Scientist: The surface this nanobody covers is a patch of strands and loops on a fucose-specific lectin from Dothideomycetes, where charged side chains lie among aromatic and aliphatic ones.

Here is the target: MGATKIRTVESTGVKLAEKCKEITKYDCSEPTWTTHQDRDEIAPPAGTVAIVVDLRNAWGSIRIYQTQNDDYVDMVGMDEKKNLVIVPWQDDWTYLCTGSPQVGCVMKK

And the starting binder: EVQLVESGGGLVQPGGSLRLSCTASGMTEYMTRMGWYRQAPGNQRELAATILKSGSTFYADSVKGRFTISRDKNTVYLQMNSLKPEDTAVYYCHLRVFPSRDREENYWGQGTQVTVSS

Predicted structure:
């Protein structure tokens, strides 16, 4: 199965947290942003309920994997170009970076 | 040419310990993770443990608290404590690389037998 990918025009941390609450039903933190390097594979911290991928100004993409059975889940990249993309997250997922994507981790409060 | 050299398997009594190691050569600059999968007779291969290049670790629920994965450059280790008969399996070293192409490549060792029996 693929990932849920929600494009949003909201660009502030407070508004992104509010949007993530609507989507996940958890009280959500503002995103904590990291700009990654090519070929980084990231395990977001335990308690991450969503990630936000910023494709507005950065060239890059991520591939999402489920660590059990080495399963590819989905990609956030070309089709989402020029958007902020919210992805509800699952604990056993990782993401692999191509290029220099900026990703914000949203925690459950 | 990718090569994976495994060692450390064997026969051990329940409650015992073993330490597996695996050294990778070839394409290691593109490594994103290393780990172990295991396969018991009649079963599908399953993840035991994996470690990302970053150092983040993941374990199957069945081994959490008993197995510890660690990595030193291109060598990955699996410390297996409190071994149980259900841990009996062939353990395969796994290397994932992501070259400057659109897809990952996965490499597997020949496997090392771990047998836990009284």
């Amino acid at each position: 199965m693929g990932a849920t990918k929600i494009r949003t025009v909201e660009s502030t941390g407070v508004k992104l947290a509010e949007k993530c609450k609507e989507i996940t039903k958890y009280d959500c933190s503002e995103p904590t942003w990291t700009t990654h390097q090519d070929r980084d594979e990231i395990a977001p911290p335990a308690g991450t309920v969503a990630i936000v991928v910023d494709l507005r100004n950065a060239w890059g993409s991520i591939r999402i994997y489920q660590t059990q059975n080495d399963d590819y889940v989905d990609m956030v990249g070309m089709d989402e170009k020029k958007n902020l993309v919210i992805v509800p997250w699952q604990d056993d997922w990782t993401y692999l970076c191509t290029g220099s994507p900026q990703v914000g981790c949203v925690m459950k409060k | 040419e990718v090569q994976l050299v495994e060692s450390g398997g064997g026969l051990v009594q329940p409650g015992g310990s073993l330490r597996l190691s695996c050294t990778a050569s070839g394409m290691t600059e593109y490594m994103t993770r290393m780990g172990w999968y295991r396969q018991a007779p009649g079963n599908q291969r399953e993840l035991a443990a994996t470690i990302l290049k970053s150092g983040s670790t993941f374990y199957a629920d069945s081994v959490k608290g008993r197995f510890t994965i660690s990595r030193d450059k291109n060598t990955v280790y699996l410390q297996m404590n409190s071994l149980k008969p259900e841990d009996t399996a062939v353990y395969y070293c796994h290397l994932r690389v992501f070259p400057s192409r659109d897809r990952e490549e996965n490499y597997w060792g020949q496997g090392t037998q771990v047998t836990v029996s009284s």

Numbering runs straight along each chain, without an antibody scheme. What kind of evidence do we have?

Colleague: Every structure and ranking here is a computer prediction, with no laboratory measurement behind it.

Scientist: What does F98->Y do in the binder's CDR3?

Colleague: The mutant ranks about the same as the start, which remains the current lead. Either ring lies against target L96, and the backbone keeps its hydrogen bond to target R39. Contact with target R63 goes, and the added hydroxyl finds no partner.

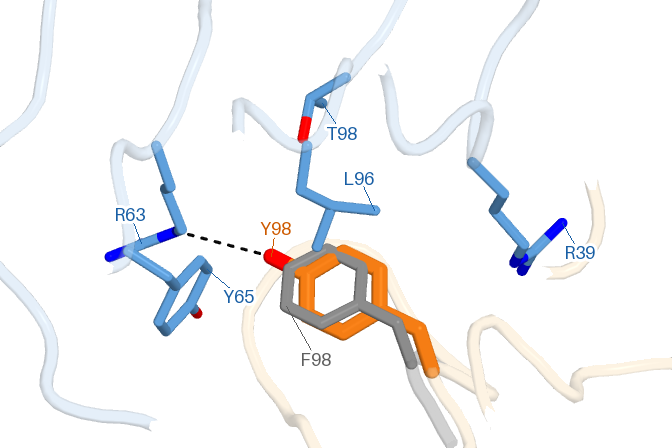
F98->Y near target R39, R63, Y65, L96 and T98, with the old side chain gray, the new one orange and target residues blue. Here and below, any dashes link polar atoms that lie close in one sampled model; a bond that most other predictions lack is treated as absent in the text.

Scientist: And E104->D, in the same loop?

Colleague: The ranking hardly moves, so the edit is dropped. The shorter aspartate still hydrogen-bonds to target Y65 but no longer rests against it, which suggests the extra contact matters little.

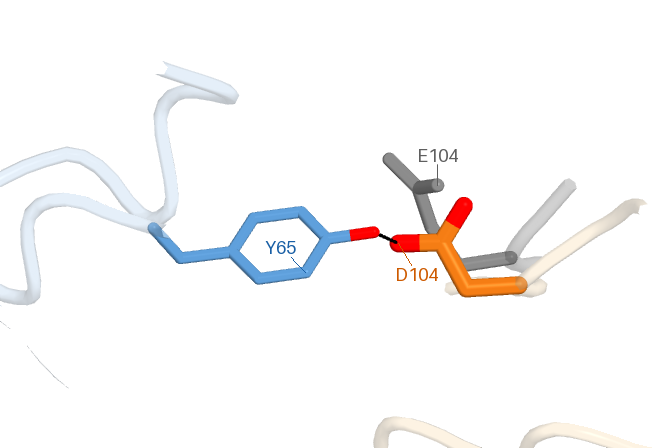
E104->D beside target Y65.

Scientist: How about F58->M + F98->Y?

Colleague: This mutant ranks higher and becomes the current lead. In CDR2, methionine keeps phenylalanine's contacts with target T67 and T94, and trades target A43 for D92. Binder Y98 now hydrogen-bonds to target R63 and T98. Binder R33 and Y37 gain hydrogen bonds to target T67, though R33 loses its salt bridge to target D70. Since tyrosine alone made no difference, the flexible methionine may be responsible, but the edits could also cooperate.

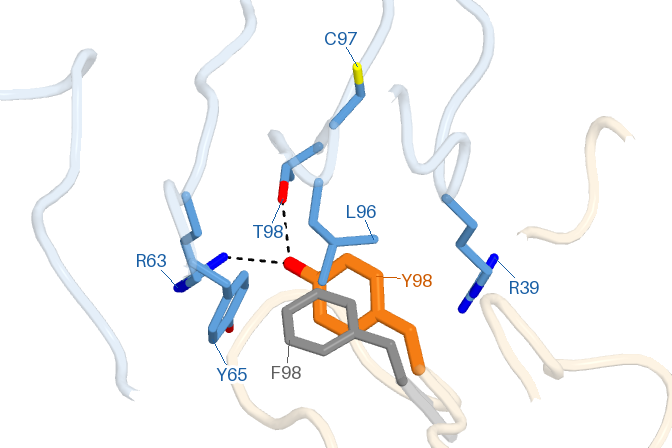
F98->Y with target R39, R63, Y65, L96, C97 and T98.

Scientist: What comes of S54->D in CDR2?

Colleague: It ranks higher, and the current lead takes it on. Serine only grazes target E41, and aspartate has no lasting contact, so the position's own contacts don't explain the gain. The effect may be indirect: binder R33 regains its salt bridge to target D70 and settles against E41, while giving up a hydrogen bond to target T94.

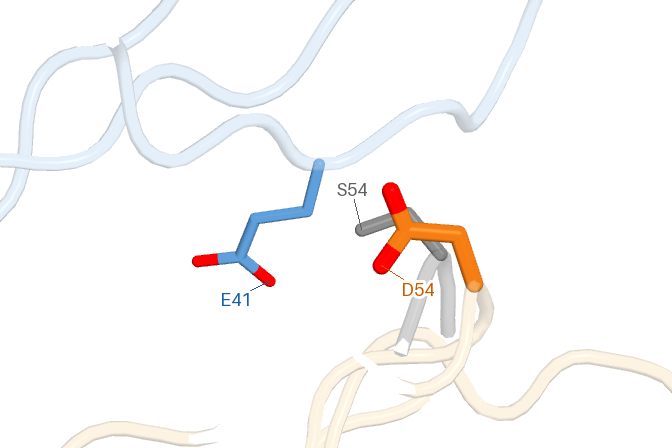
S54->D near target E41.

Scientist: Suppose we reverse an edit, with Y98->F?

Colleague: The two rank about level, so tyrosine stays. Phenylalanine loses the hydrogen bonds to target R63 and T98, and binder R101 loses a salt bridge to target D38. The ring still touches target R39 and L96, so it seems more useful than the hydroxyl.

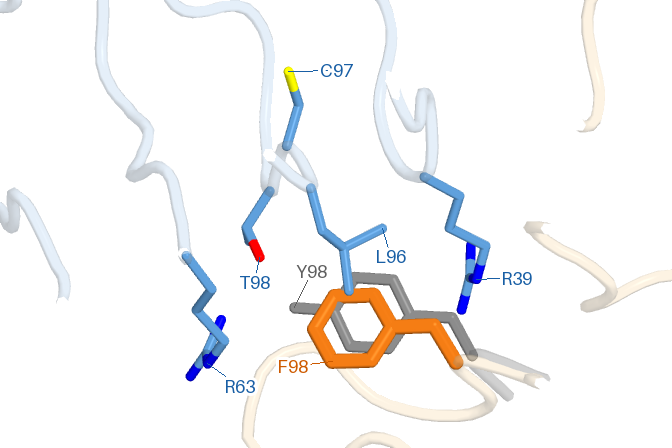
Y98->F among target R39, R63, L96, C97 and T98.

Scientist: What about D102->W + E104->Y in CDR3?

Colleague: The rank is essentially unchanged, and neither edit is kept. Binder D102 has a backbone hydrogen bond to target R63, whereas tryptophan merely brushes that residue. Binder Y104 leans on target Y65 without glutamate's hydrogen bond. The larger rings appear to bring no net benefit.

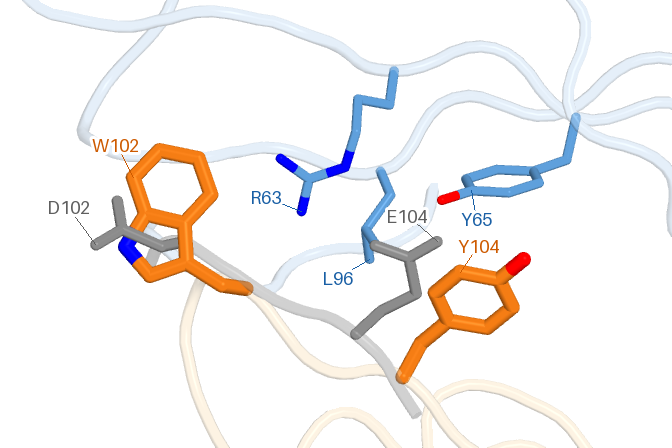
D102->W + E104->Y near target R63, Y65 and L96.

Scientist: And R33->Q + R96->K?

Colleague: That mutant ranks far lower and is set aside. In the current lead, binder R33 in CDR1 and R96 in CDR3 both form salt bridges with target E41 and D70. The mutant has no reliable predicted placement, so its contacts can't be read. Glutamine removes a positive charge facing those acids while lysine keeps one, making R33->Q the likelier cause, though this pair alone can't settle it.

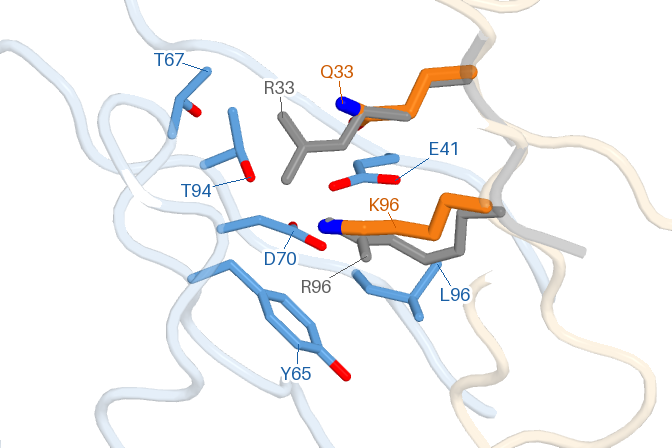
R33->Q + R96->K laid onto the earlier design's pose, with target E41, Y65, T67, D70, T94 and L96.

Scientist: How does N106->L fare in CDR3?

Colleague: It ranks much like the current lead, which stands. Asparagine and leucine both just skim target D70, and an acid offers little to a hydrophobic side chain. Binder R33 and Y98 shed some contacts without evident cost.

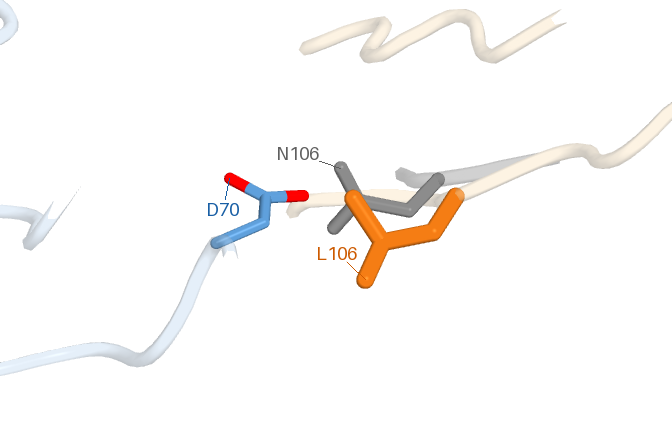
N106->L beside target D70.

Scientist: What happens with M58->F?

Colleague: The mutant ranks far lower, so methionine stays. It fits among target A43, T67, D92 and T94, whereas with phenylalanine the binder can't be placed with confidence. A rigid ring may suit that spot less well than a flexible chain. The starting design does accommodate phenylalanine, however, so the penalty probably depends on the other edits.

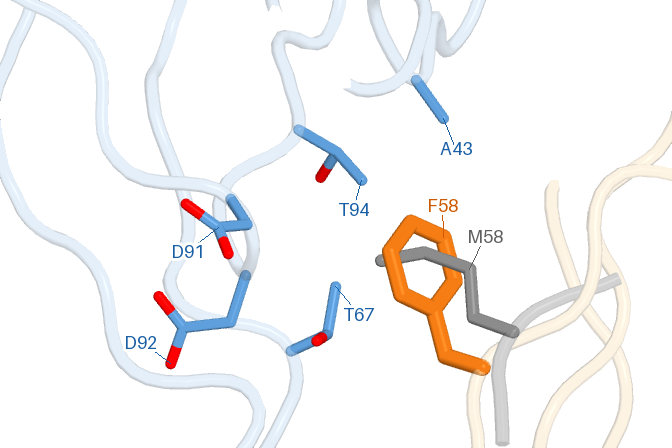
M58->F with target A43, T67, D91, D92 and T94.

Scientist: And L52->F, also in CDR2?

Colleague: It ranks lower and isn't carried forward. Leucine nestles against target I42 and A43. Phenylalanine keeps A43 and reaches target E41 and T94, but leaves I42. Binder M58 also loses target D92, and binder R33 and H94 lose hydrogen bonds, so the ring may be nudging its neighbors out of position.

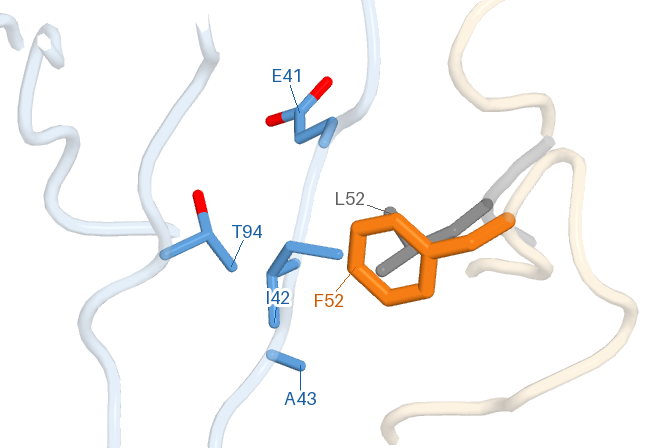
L52->F against target E41, I42, A43 and T94.

Scientist: What does R96->K do by itself?

Colleague: It ranks higher, giving a new current lead. Lysine preserves the salt bridges to target E41 and D70 and the contact with target Y65, and now lies snugly against both acids. Its smaller charged tip may fit better. Binder N106 gains a hydrogen bond to target D70 as binder H94 loses one. This also points to R33->Q as the trouble in the earlier pair.

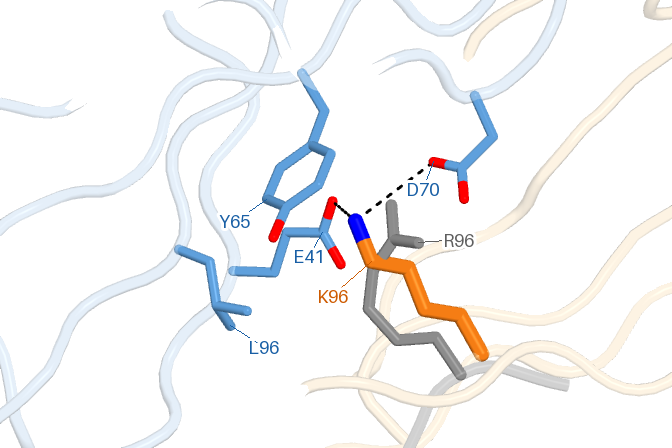
R96->K with target E41, Y65, D70 and L96.

Scientist: How about T28->I + E104->D?

Colleague: Together they rank higher, and both join the current lead. Binder position 28, in CDR1, makes no sustained contact before or after, and D104 lets go of target Y65. Elsewhere, binder Y37 and H94 regain target D70, and binder P99 meets target R63. Meanwhile binder K96 loses target E41, and Y98 loses its backbone bond to target R39. These shifts offer no clear explanation. E104->D alone changed little in an earlier background, but T28->I is never isolated, so neither gets the credit.

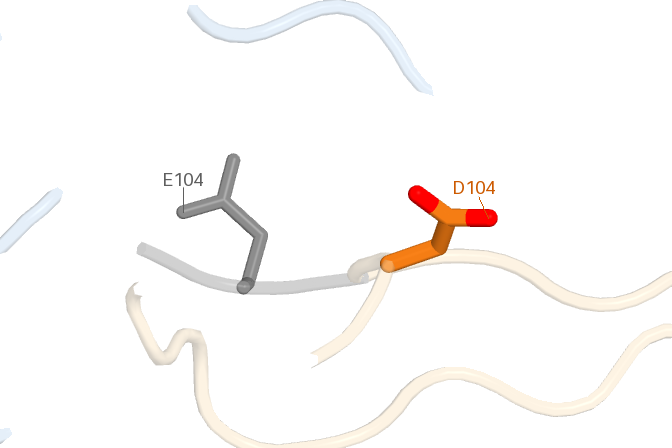
E104->D with the old binder laid onto the new pose, and no target residue near enough to draw.

Scientist: What about N106->D?

Colleague: The mutant ranks lower, and asparagine is retained. Its hydrogen bond to target D70 gives way to a negative charge next to that acid. Repulsion is the likely cost, since uncharged leucine was tolerated earlier. A new salt bridge between binder K53 and target D40 doesn't make up for it.

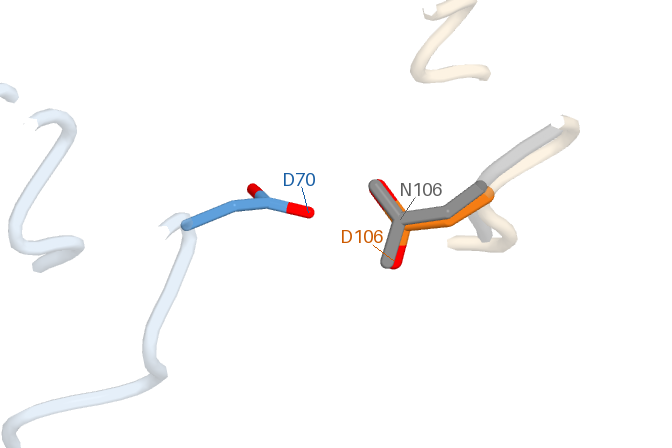
N106->D beside target D70.

Scientist: And its neighbor, with E105->S?

Colleague: The ranking is about even, so the current lead holds. Glutamate touches target Y65 and hydrogen-bonds to it, while serine makes no persistent contact. Binder K96 recovers its salt bridge to target E41 as binder Y37 and H94 lose target D70, so gains and losses may cancel.

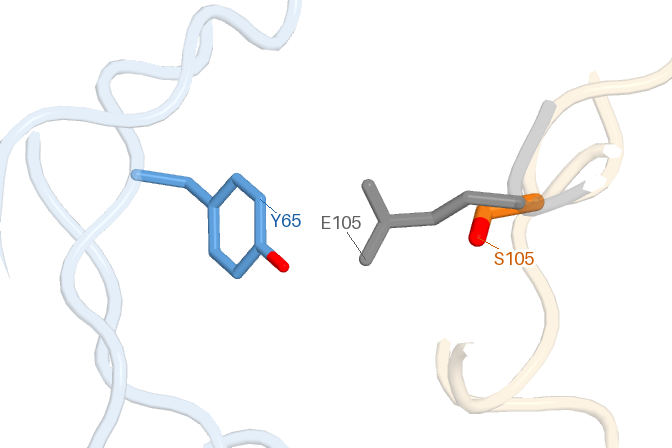
E105->S near target Y65.

Scientist: What does L52->I do?

Colleague: It ranks lower, so leucine stays. In the current lead, leucine touches target E41, I42 and A43, but isoleucine keeps only E41. The two are the same size, so branching closer to the backbone probably spoils the fit, despite new bonds from binder K53 to target R39 and D40.

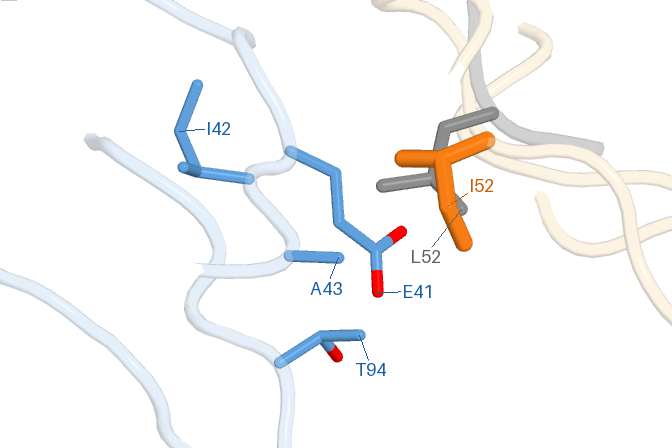
L52->I with target E41, I42, A43 and T94.

Scientist: And L52->N?

Colleague: This one ranks far lower and is discarded. Asparagine likewise keeps only target E41, and its polar amide is a poor partner for the nonpolar target I42 and A43. The binder seems to shift: D54 forms a backbone hydrogen bond with target E41, while framework Y37 slips from target N69 and D70, and framework L47 from target T67.

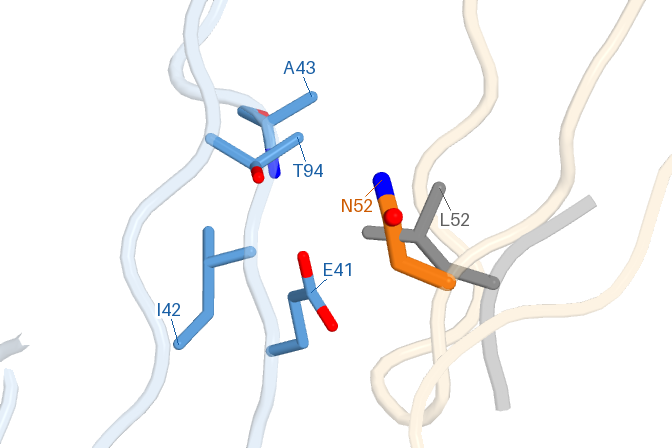
L52->N with target E41, I42, A43 and T94.

Scientist: Which design comes out best overall?

Colleague: The current lead, carrying T28->I + S54->D + F58->M + R96->K + F98->Y + E104->D. It ranks far higher than the start and has a confidently predicted interface, though whether it really binds is unknown.

Its sequence is: EVQLVESGGGLVQPGGSLRLSCTASGMIEYMTRMGWYRQAPGNQRELAATILKDGSTMYADSVKGRFTISRDKNTVYLQMNSLKPEDTAVYYCHLKVYPSRDRDENYWGQGTQVTVSS

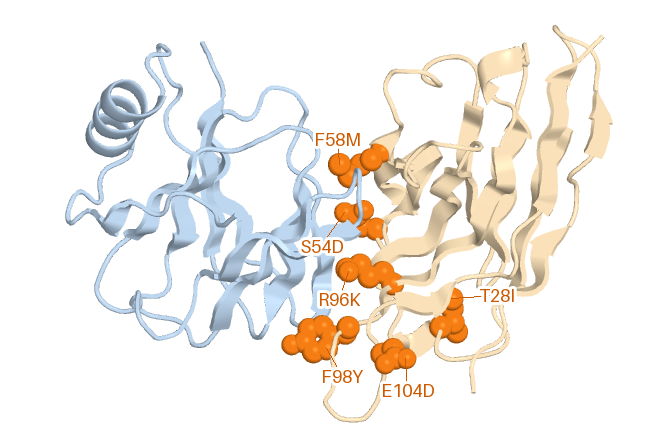
The whole final complex, with the target pale blue, the binder pale orange and side chains that differ from the start as orange spheres.

Scientist: So what does this target want from a binder?

Colleague: The predictions favor positive charge facing target E41 and D70, with arginine at binder 33 and lysine at 96. Binder T32, H94 and N106 add hydrogen bonds to those acids. In CDR2 they favor leucine at 52, against target I42 and A43, and methionine at 58, beside target T67 and T94. Either phenylalanine or tyrosine serves at binder 98, over target L96, and framework Y37 and L47 cover the target stretch from T67 to D70.

Binder positions 102, 104 and 105 look more forgiving, and the edits kept at 28 and 54 have no direct contact to explain them. The predictions argue against an acid at binder 106, phenylalanine back at 58, and probably losing the charge at 33. At 52 they disfavor the bulkier, differently branched and polar replacements alike, all of which lose touch with target I42.